The target is a bacterial polyketide cyclase.

Target sequence: MNTFTSTRTLPAEPSAIFATIKDPSRLAKWWGPNDFSNRFEVFEFKLGGKWIFDMVGSDGTVYPNESVFEKIEADSLVVIRHVCQAYFTLTITLEPSAEGTLIHWEQVFADTSVANAVRHIVEPANEQNLDRLTAEVSQSA

Starting minibinder sequence: SGWFNMILEMMAKRSGEAKAAIDSVKAEPEFQALLNDPEKWKDDALVQRVARMVYEKVKGISSKDNRQYLLWIFMYFLGKANHPLVQELVKKLA

Modelled complex:
Amino acid sequence: MNTFTSTRTLPAEPSAIFATIKDPSRLAKWWGPNDFSNRFEVFEFKLGGKWIFDMVGSDGTVYPNESVFEKIEADSLVVIRHVCQAYFTLTITLEPSAEGTLIHWEQVFADTSVANAVRHIVEPANEQNLDRLTAEVSQSA
Amino acid sequence: SGWFNMILEMMAKRSGEAKAAIDSVKAEPEFQALLNDPEKWKDDALVQRVARMVYEKVKGISSKDNRQYLLWIFMYFLGKANHPLVQELVKKLA
Repeated sequence: MNTFTSTRTLPAEPSAIFATIKDPSRLAKWWGPNDFSNRFEVFEFKLGGKWIFDMVGSDGTVYPNESVFEKIEADSLVVIRHVCQAYFTLTITLEPSAEGTLIHWEQVFADTSVANAVRHIVEPANEQNLDRLTAEVSQSA
Repeated sequence: SGWFNMILEMMAKRSGEAKAAIDSVKAEPEFQALLNDPEKWKDDALVQRVARMVYEKVKGISSKDNRQYLLWIFMYFLGKANHPLVQELVKKLA
């Protein structure tokens, strides 16, 4: 199986959540699992735009990452293709609901063997990433 | 790649067994020889020797997923994740 799926319902409108993705200063605060920070080099939030950044571990180790925004629909959808190893596509879907917004977080790996190898680390990391997104949205007043 | 190294660091922070194995593999001169000189990847006897060494260092890790990932990722760094012996050894770690 090459797909990791997580969901989260937040008591916020899709536009409020989308704003935390669109704004690089906000995205840099919540992107990644616990104890990682981010340093953006390029952030072109548009169809075909590049997202080139470093993730920085708690000990200062730098982990370069490159992605492309494959699709953006305002307030509803962002598709991010990871263009360095490991190759995957992340789809973030914001669905209006009675309780606010249902977030779908779908990560599809190009190689099933890679997905199998990293599942036990990455699935929990995706939940941490959603926890950080939740905290970022909740701090907006 | 930076992403795979990040996953390795995350594993090391969560598992002392994983950290110890990672440190042990990185300390091996033949692993470093392959890592630093891709021309040596043509030496299949050396590649097989390193694959078996990594297998021996990770096979005692209690988490199946951690021991399989560590063998896979270290051989991936050497361009050899798809090598038939590596695939066989990863399955043996199940």

Nothing here has been measured in a lab: all structures and effects on binding are a model's predictions.

## Round 1: W3H and N66L

The binder's Trp3 rests against the target's His82, Ala86, Phe88, Phe109, Val118 and Val122, while binder Asn66 hydrogen-bonds to target His120. What happens with W3H and N66L?

The variant comes out behind in the prediction, so the start remains the working design. His3 keeps target His82 and Phe88 and hydrogen-bonds to the Ala86 backbone, but loses the other hydrophobic partners. Leu66 makes no lasting contact. A smaller, more polar ring probably fills this greasy pocket poorly, though either mutation could be responsible.

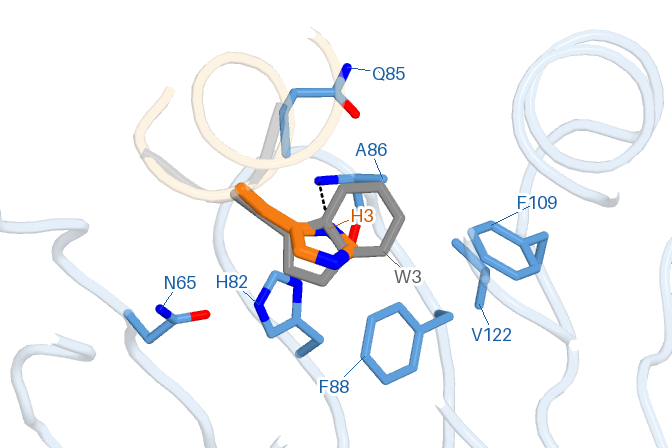
W3H, with the old side chain gray, the new one orange, and target residues including His82, Ala86, Phe88 and Phe109 blue. In every panel, a dashed line is a polar contact in that particular model; the text goes by what most predictions agree on, which may be fewer bonds.

## Round 2: F4A

Next along the binder's first helix, Phe4 lies against target Gln85, Ala86 and Val114. How does F4A fare?

The prediction puts it behind, and Phe4 stays. Ala4 only grazes target Gln85, which suggests that a methyl group is too small to cover the surface the ring buries.

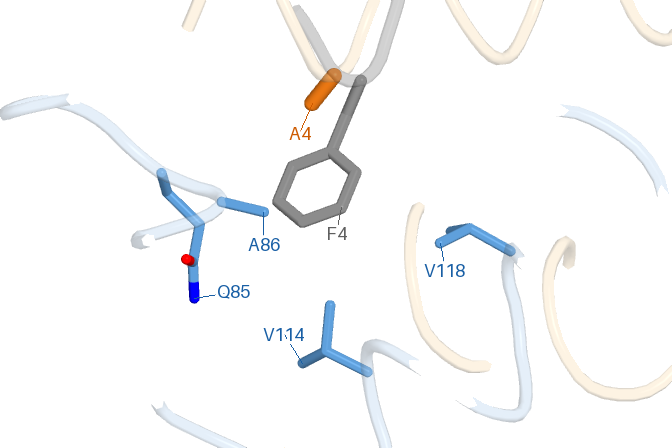
F4A beside target Gln85, Ala86, Val114 and Val118.

## Round 3: W3V and F4W

What if W3V shrinks the binder residue in the target's Phe88 pocket while F4W enlarges its neighbor, which touches target Gln85, Ala86 and Val114?

This pair comes out far behind and is dropped. The model cannot place the binder with confidence, so there are no new contacts to interpret. Plausibly, a tryptophan one step around the helix points the wrong way to replace Trp3.

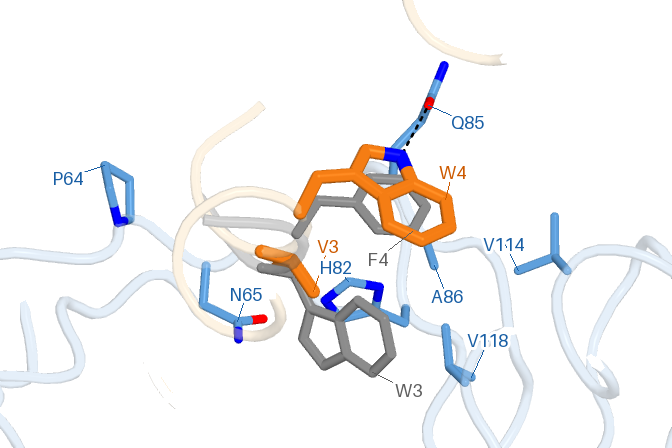
W3V and F4W with target residues including His82, Gln85, Ala86 and Val114.

## Round 4: G2N and M6Q

Binder Gly2 just brushes target Tyr63 and Pro64, and binder Met6 sits against target Phe36, Met55 and Tyr63. What do the polar mutations G2N and M6Q do?

The prediction is about level, and neither is kept. Asn2 leans on target Pro64, Gln6 loses target Met55, and binder Glu9 picks up target Phe36 and a hydrogen bond to Tyr63. The gains and the loss may cancel.

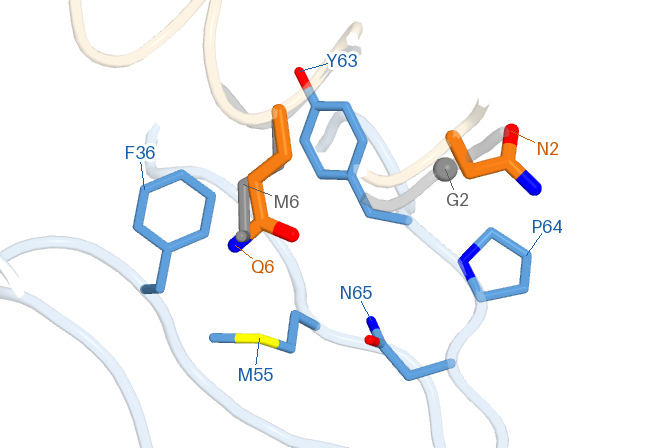
M6Q and G2N near target Phe36, Met55, Tyr63 and Pro64.

## Round 5: E9H and F77Q

Binder Glu9 sits close to another negative charge, target Asp59, whereas Phe77, in the binder's sixth helix, has no stable contact with the target. Where do E9H and F77Q leave the design?

It comes out far ahead in the prediction and becomes the working design. His9 lies against target Phe36 and Tyr63 and hydrogen-bonds to the latter, while Gln77 stays off the interface. Trading charge repulsion for a ring that suits aromatic neighbors is the likely benefit, although neither mutation is tested alone.

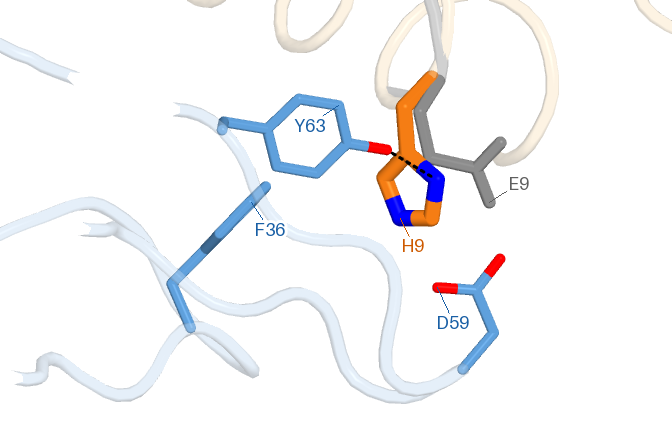
E9H among target Phe36, Asp59 and Tyr63.

## Round 6: Y69G

Tyr69, in the binder's sixth helix, now touches target Asn116, Ala117 and His120. What follows when Y69G removes its side chain?

The variant moves ahead in the prediction, and Y69G is carried forward. Gly69 scarcely reaches target Ala117, but a salt bridge appears elsewhere, between binder Lys13 and target Asp35. Perhaps the bulky ring props the helices apart, and the binder settles better without it. A residue can touch the target without helping.

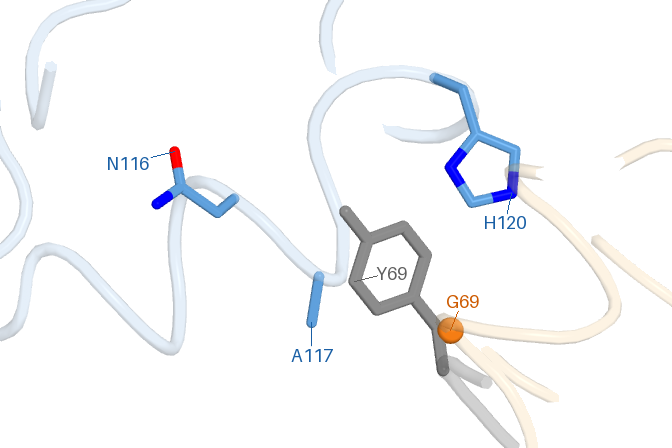
Y69G opposite target Asn116, Ala117 and His120.

## Round 7: W3V and F4L

Binder Trp3 still fills the pocket around target Phe88 and Phe109, with its neighbor Phe4 on target Ala86 and Val114. How do the aliphatic replacements W3V and F4L compare?

They fall behind in the prediction and are discarded. Val3 reaches only target His82, Leu4 touches target Gln85 and Ala86, and binder Lys13 loses its salt bridge. The mostly vacated pocket is the likeliest cause, though F4L may contribute.

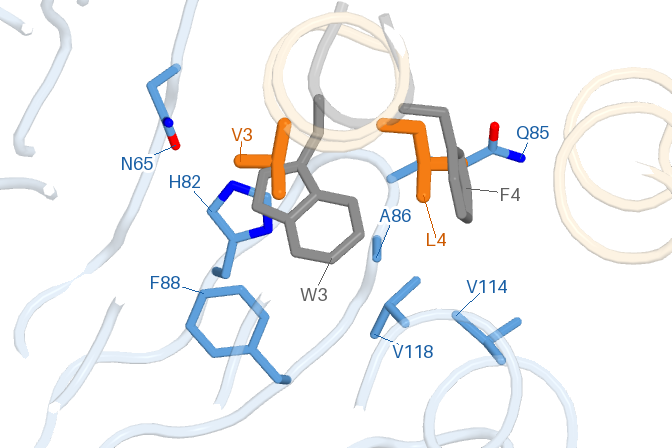
W3V and F4L with target residues including His82, Gln85, Ala86 and Phe88.

## Round 8: G2W and W72H

Binder Gly2 skims target Tyr63, and binder Trp72 covers target Ser113, Val114 and Ala117. What comes of G2W with W72H?

The result is roughly a tie, leaving the working design as it is. Trp2 lies on target Tyr63 and Pro64. His72 gives up target Val114 but hydrogen-bonds to the side chain and backbone of Ser113. Such bonds may gain little if they simply replace bonds to water.

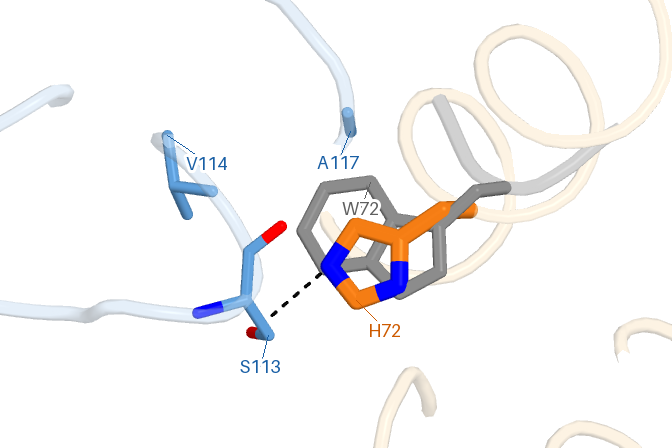
W72H beside target Ser113, Val114 and Ala117.

## Round 9: M6R

How does the target's patch of Phe36, Met55 and Tyr63 respond when M6R puts a charge in place of the binder's methionine?

The prediction hardly moves, and Met6 is retained. Arg6 touches the same target residues, probably because its long hydrocarbon stem can stand in for methionine while the charged tip stays near water.

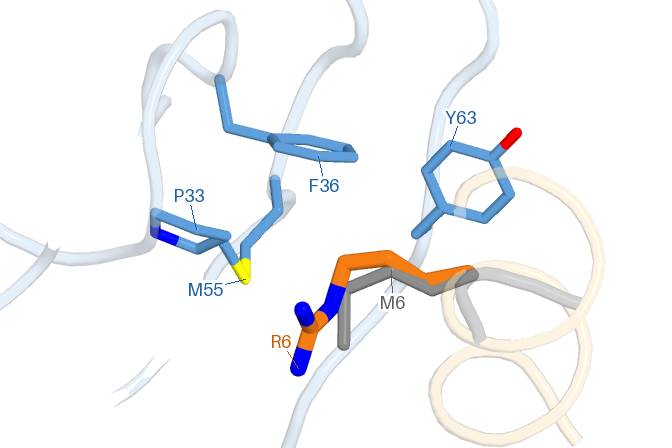
M6R with target Pro33, Phe36, Met55 and Tyr63.

## Round 10: W72V and Y76A

On the binder's sixth helix, Trp72 meets target Ser113, Val114 and Ala117, and Tyr76 hydrogen-bonds to target Gln85. What is the effect of trimming both with W72V and Y76A?

The pair comes out ahead in the prediction and joins the working design. Val72 keeps target Ser113 and Ala117, while Ala76 makes only glancing contact. Binder Ile73 now meets target Val118, and Asn82, in a binder loop, hydrogen-bonds to target Asp111 and Ser113. Less bulk may let this face sit closer, but the credit cannot be divided between the mutations.

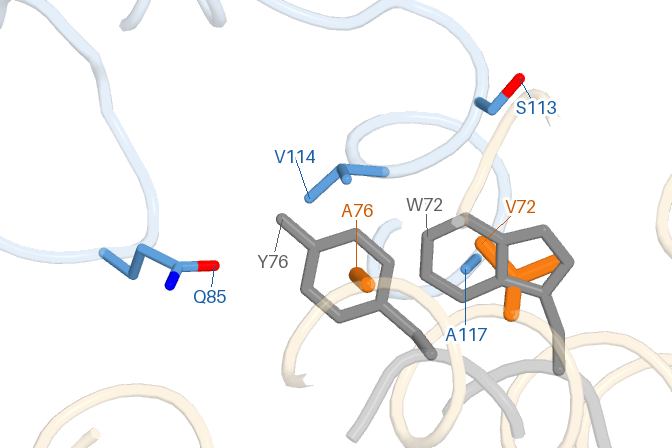
W72V and Y76A facing target Gln85, Ser113, Val114 and Ala117.

## Round 11: M10W and D65Y

Binder Met10 nestles among target Pro33, Phe36 and Ile121, and binder Asp65 touches target His120. How do M10W and D65Y perform?

They land behind in the prediction and are not kept. Trp10 holds the old partners and adds target Ala125 and Gln128, while Tyr65 still touches target His120. The contacts do not explain the setback, but they show that reaching more of the target is no guarantee of improvement.

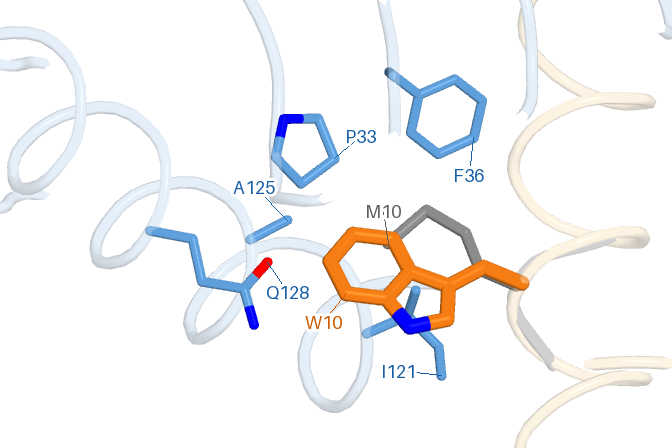
M10W among target Pro33, Phe36, Ile121, Ala125 and Gln128.

## Round 12: M6I and R14L

With binder Met6 on target Phe36, Met55 and Tyr63, and binder Arg14 on target Ile121, what do M6I and R14L change?

Very little in the prediction, so the working design stands. Ile6 keeps methionine's partners, and Leu14 only just reaches target Ile121. Position 6 seems to accept varied side chains that offer some hydrocarbon to the target's rings.

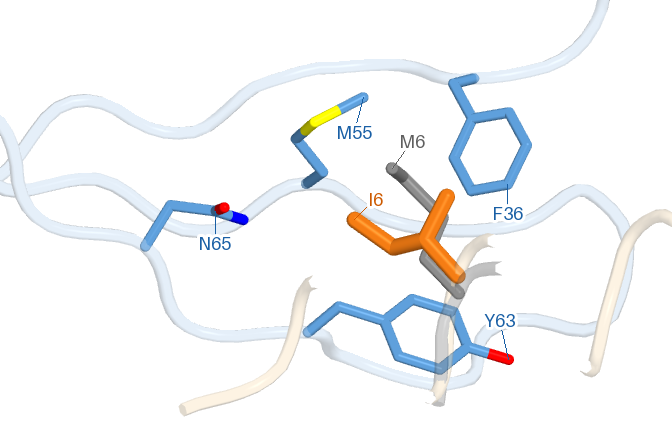
M6I near target Phe36, Met55, Tyr63 and Asn65.

## Round 13: G2N

Binder Gly2 has only faint contact with target Tyr63 and Pro64. What does G2N do on its own?

It finishes about even, and glycine stays. Asn2 rests on both target residues, but this contact is probably too peripheral to matter much.

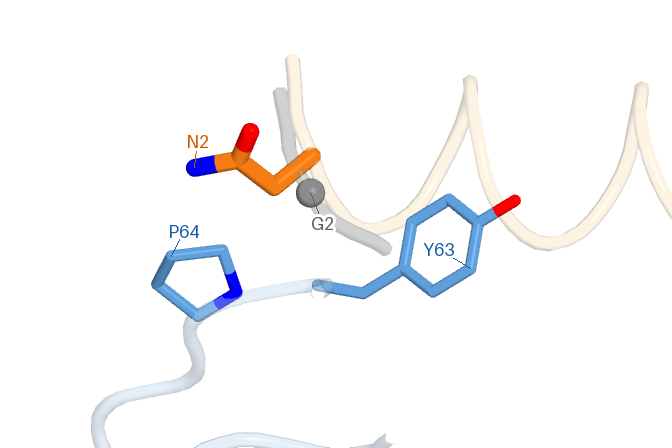
G2N beside target Tyr63 and Pro64.

## Round 14: G69I and N82T

Binder Gly69 grazes target Ala117, and binder Asn82 hydrogen-bonds to target Asp111 and Ser113. How does the design respond to G69I and N82T?

It drops far behind in the prediction, and both mutations are rejected. Ile69 presses on target Ala117 and His120, Thr82 loses the hydrogen bonds, and binder Asp65 and Asn66 let go of target His120. Renewed bulk at 69 may wedge the helices apart, in line with round 6, but the lost loop bonds could matter as much.

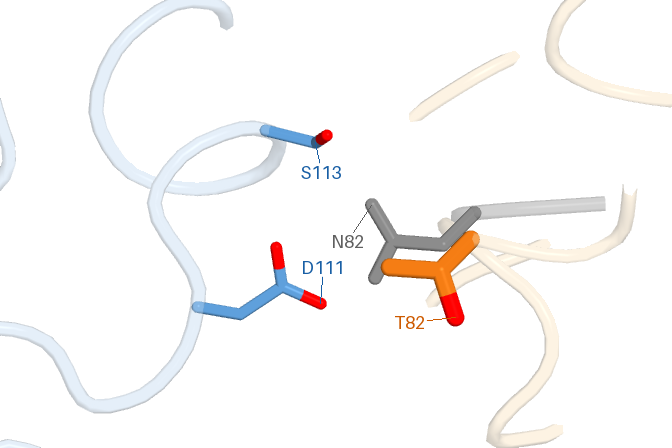
N82T next to target Asp111 and Ser113.

## Round 15: R14H

Arg14, on the binder's first helix, leans against target Ile121. Where does R14H place?

About level with the working design, which keeps its arginine. His14 has no persistent contact with the target, so the original one appears to add little to predicted binding.

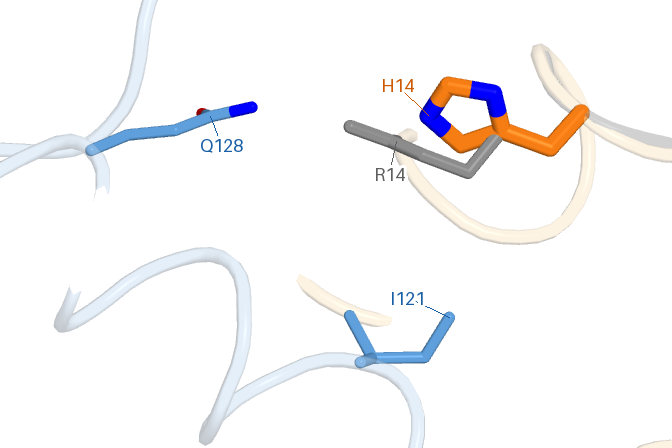
R14H with target Ile121 and Gln128.

## Round 16: G2T and F4Y

Binder Gly2 lies at the fringe of target Tyr63 and Pro64, while binder Phe4 covers target Gln85, Ala86 and Val114. What about G2T with F4Y?

The prediction is essentially unchanged, and neither is adopted. Thr2 settles on target Tyr63 and Pro64, and Tyr4 keeps phenylalanine's partners. The shared ring probably does the work, with the hydroxyl simply tolerated.

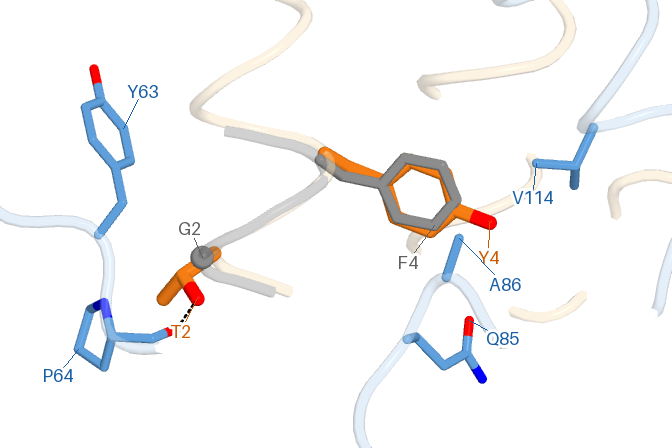
F4Y and G2T with target Tyr63, Pro64, Gln85, Ala86 and Val114.

## What this target wants

The best design is the one from round 10. It carries E9H, Y69G, W72V, Y76A and F77Q, has a confidently modelled interface, and comes out far ahead of the start in the prediction.

Final sequence: SGWFNMILHMMAKRSGEAKAAIDSVKAEPEFQALLNDPEKWKDDALVQRVARMVYEKVKGISSKDNRQGLLVIFMAQLGKANHPLVQELVKKLA

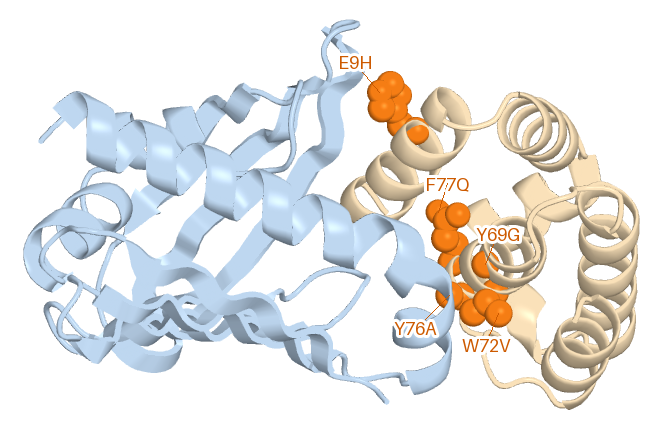
The whole final complex, with the target pale blue, the binder pale orange, and side chains that differ from the start as orange spheres.

On the binder's first helix, the predictions favor tryptophan at position 3, filling the pocket around target Phe88, Phe109, Val118 and Val122, and phenylalanine or tyrosine at 4. Every variant with a smaller residue at 3 falls behind, although each carries a second mutation, and alanine at 4 does so alone. At 9, histidine against target Tyr63 appears preferable to a negative charge near target Asp59. Binder Ile7, Met10 and Met11 supply hydrophobic contact with target Ile121, while binder positions 2, 6 and 14 tolerate every replacement tried.

On the binder's sixth helix, the predictions favor small side chains facing the target helix around Ala117: glycine at 69, and valine at 72 together with alanine at 76. In that arrangement binder Ile73 reaches target Val118, binder Asn66 hydrogen-bonds to target His120, and binder Asn82 bonds to target Asp111 and Ser113. The modelled results argue against bulk at 69 and, less certainly because the mutations come in pairs, against replacing those asparagines or putting large rings at both 10 and 65.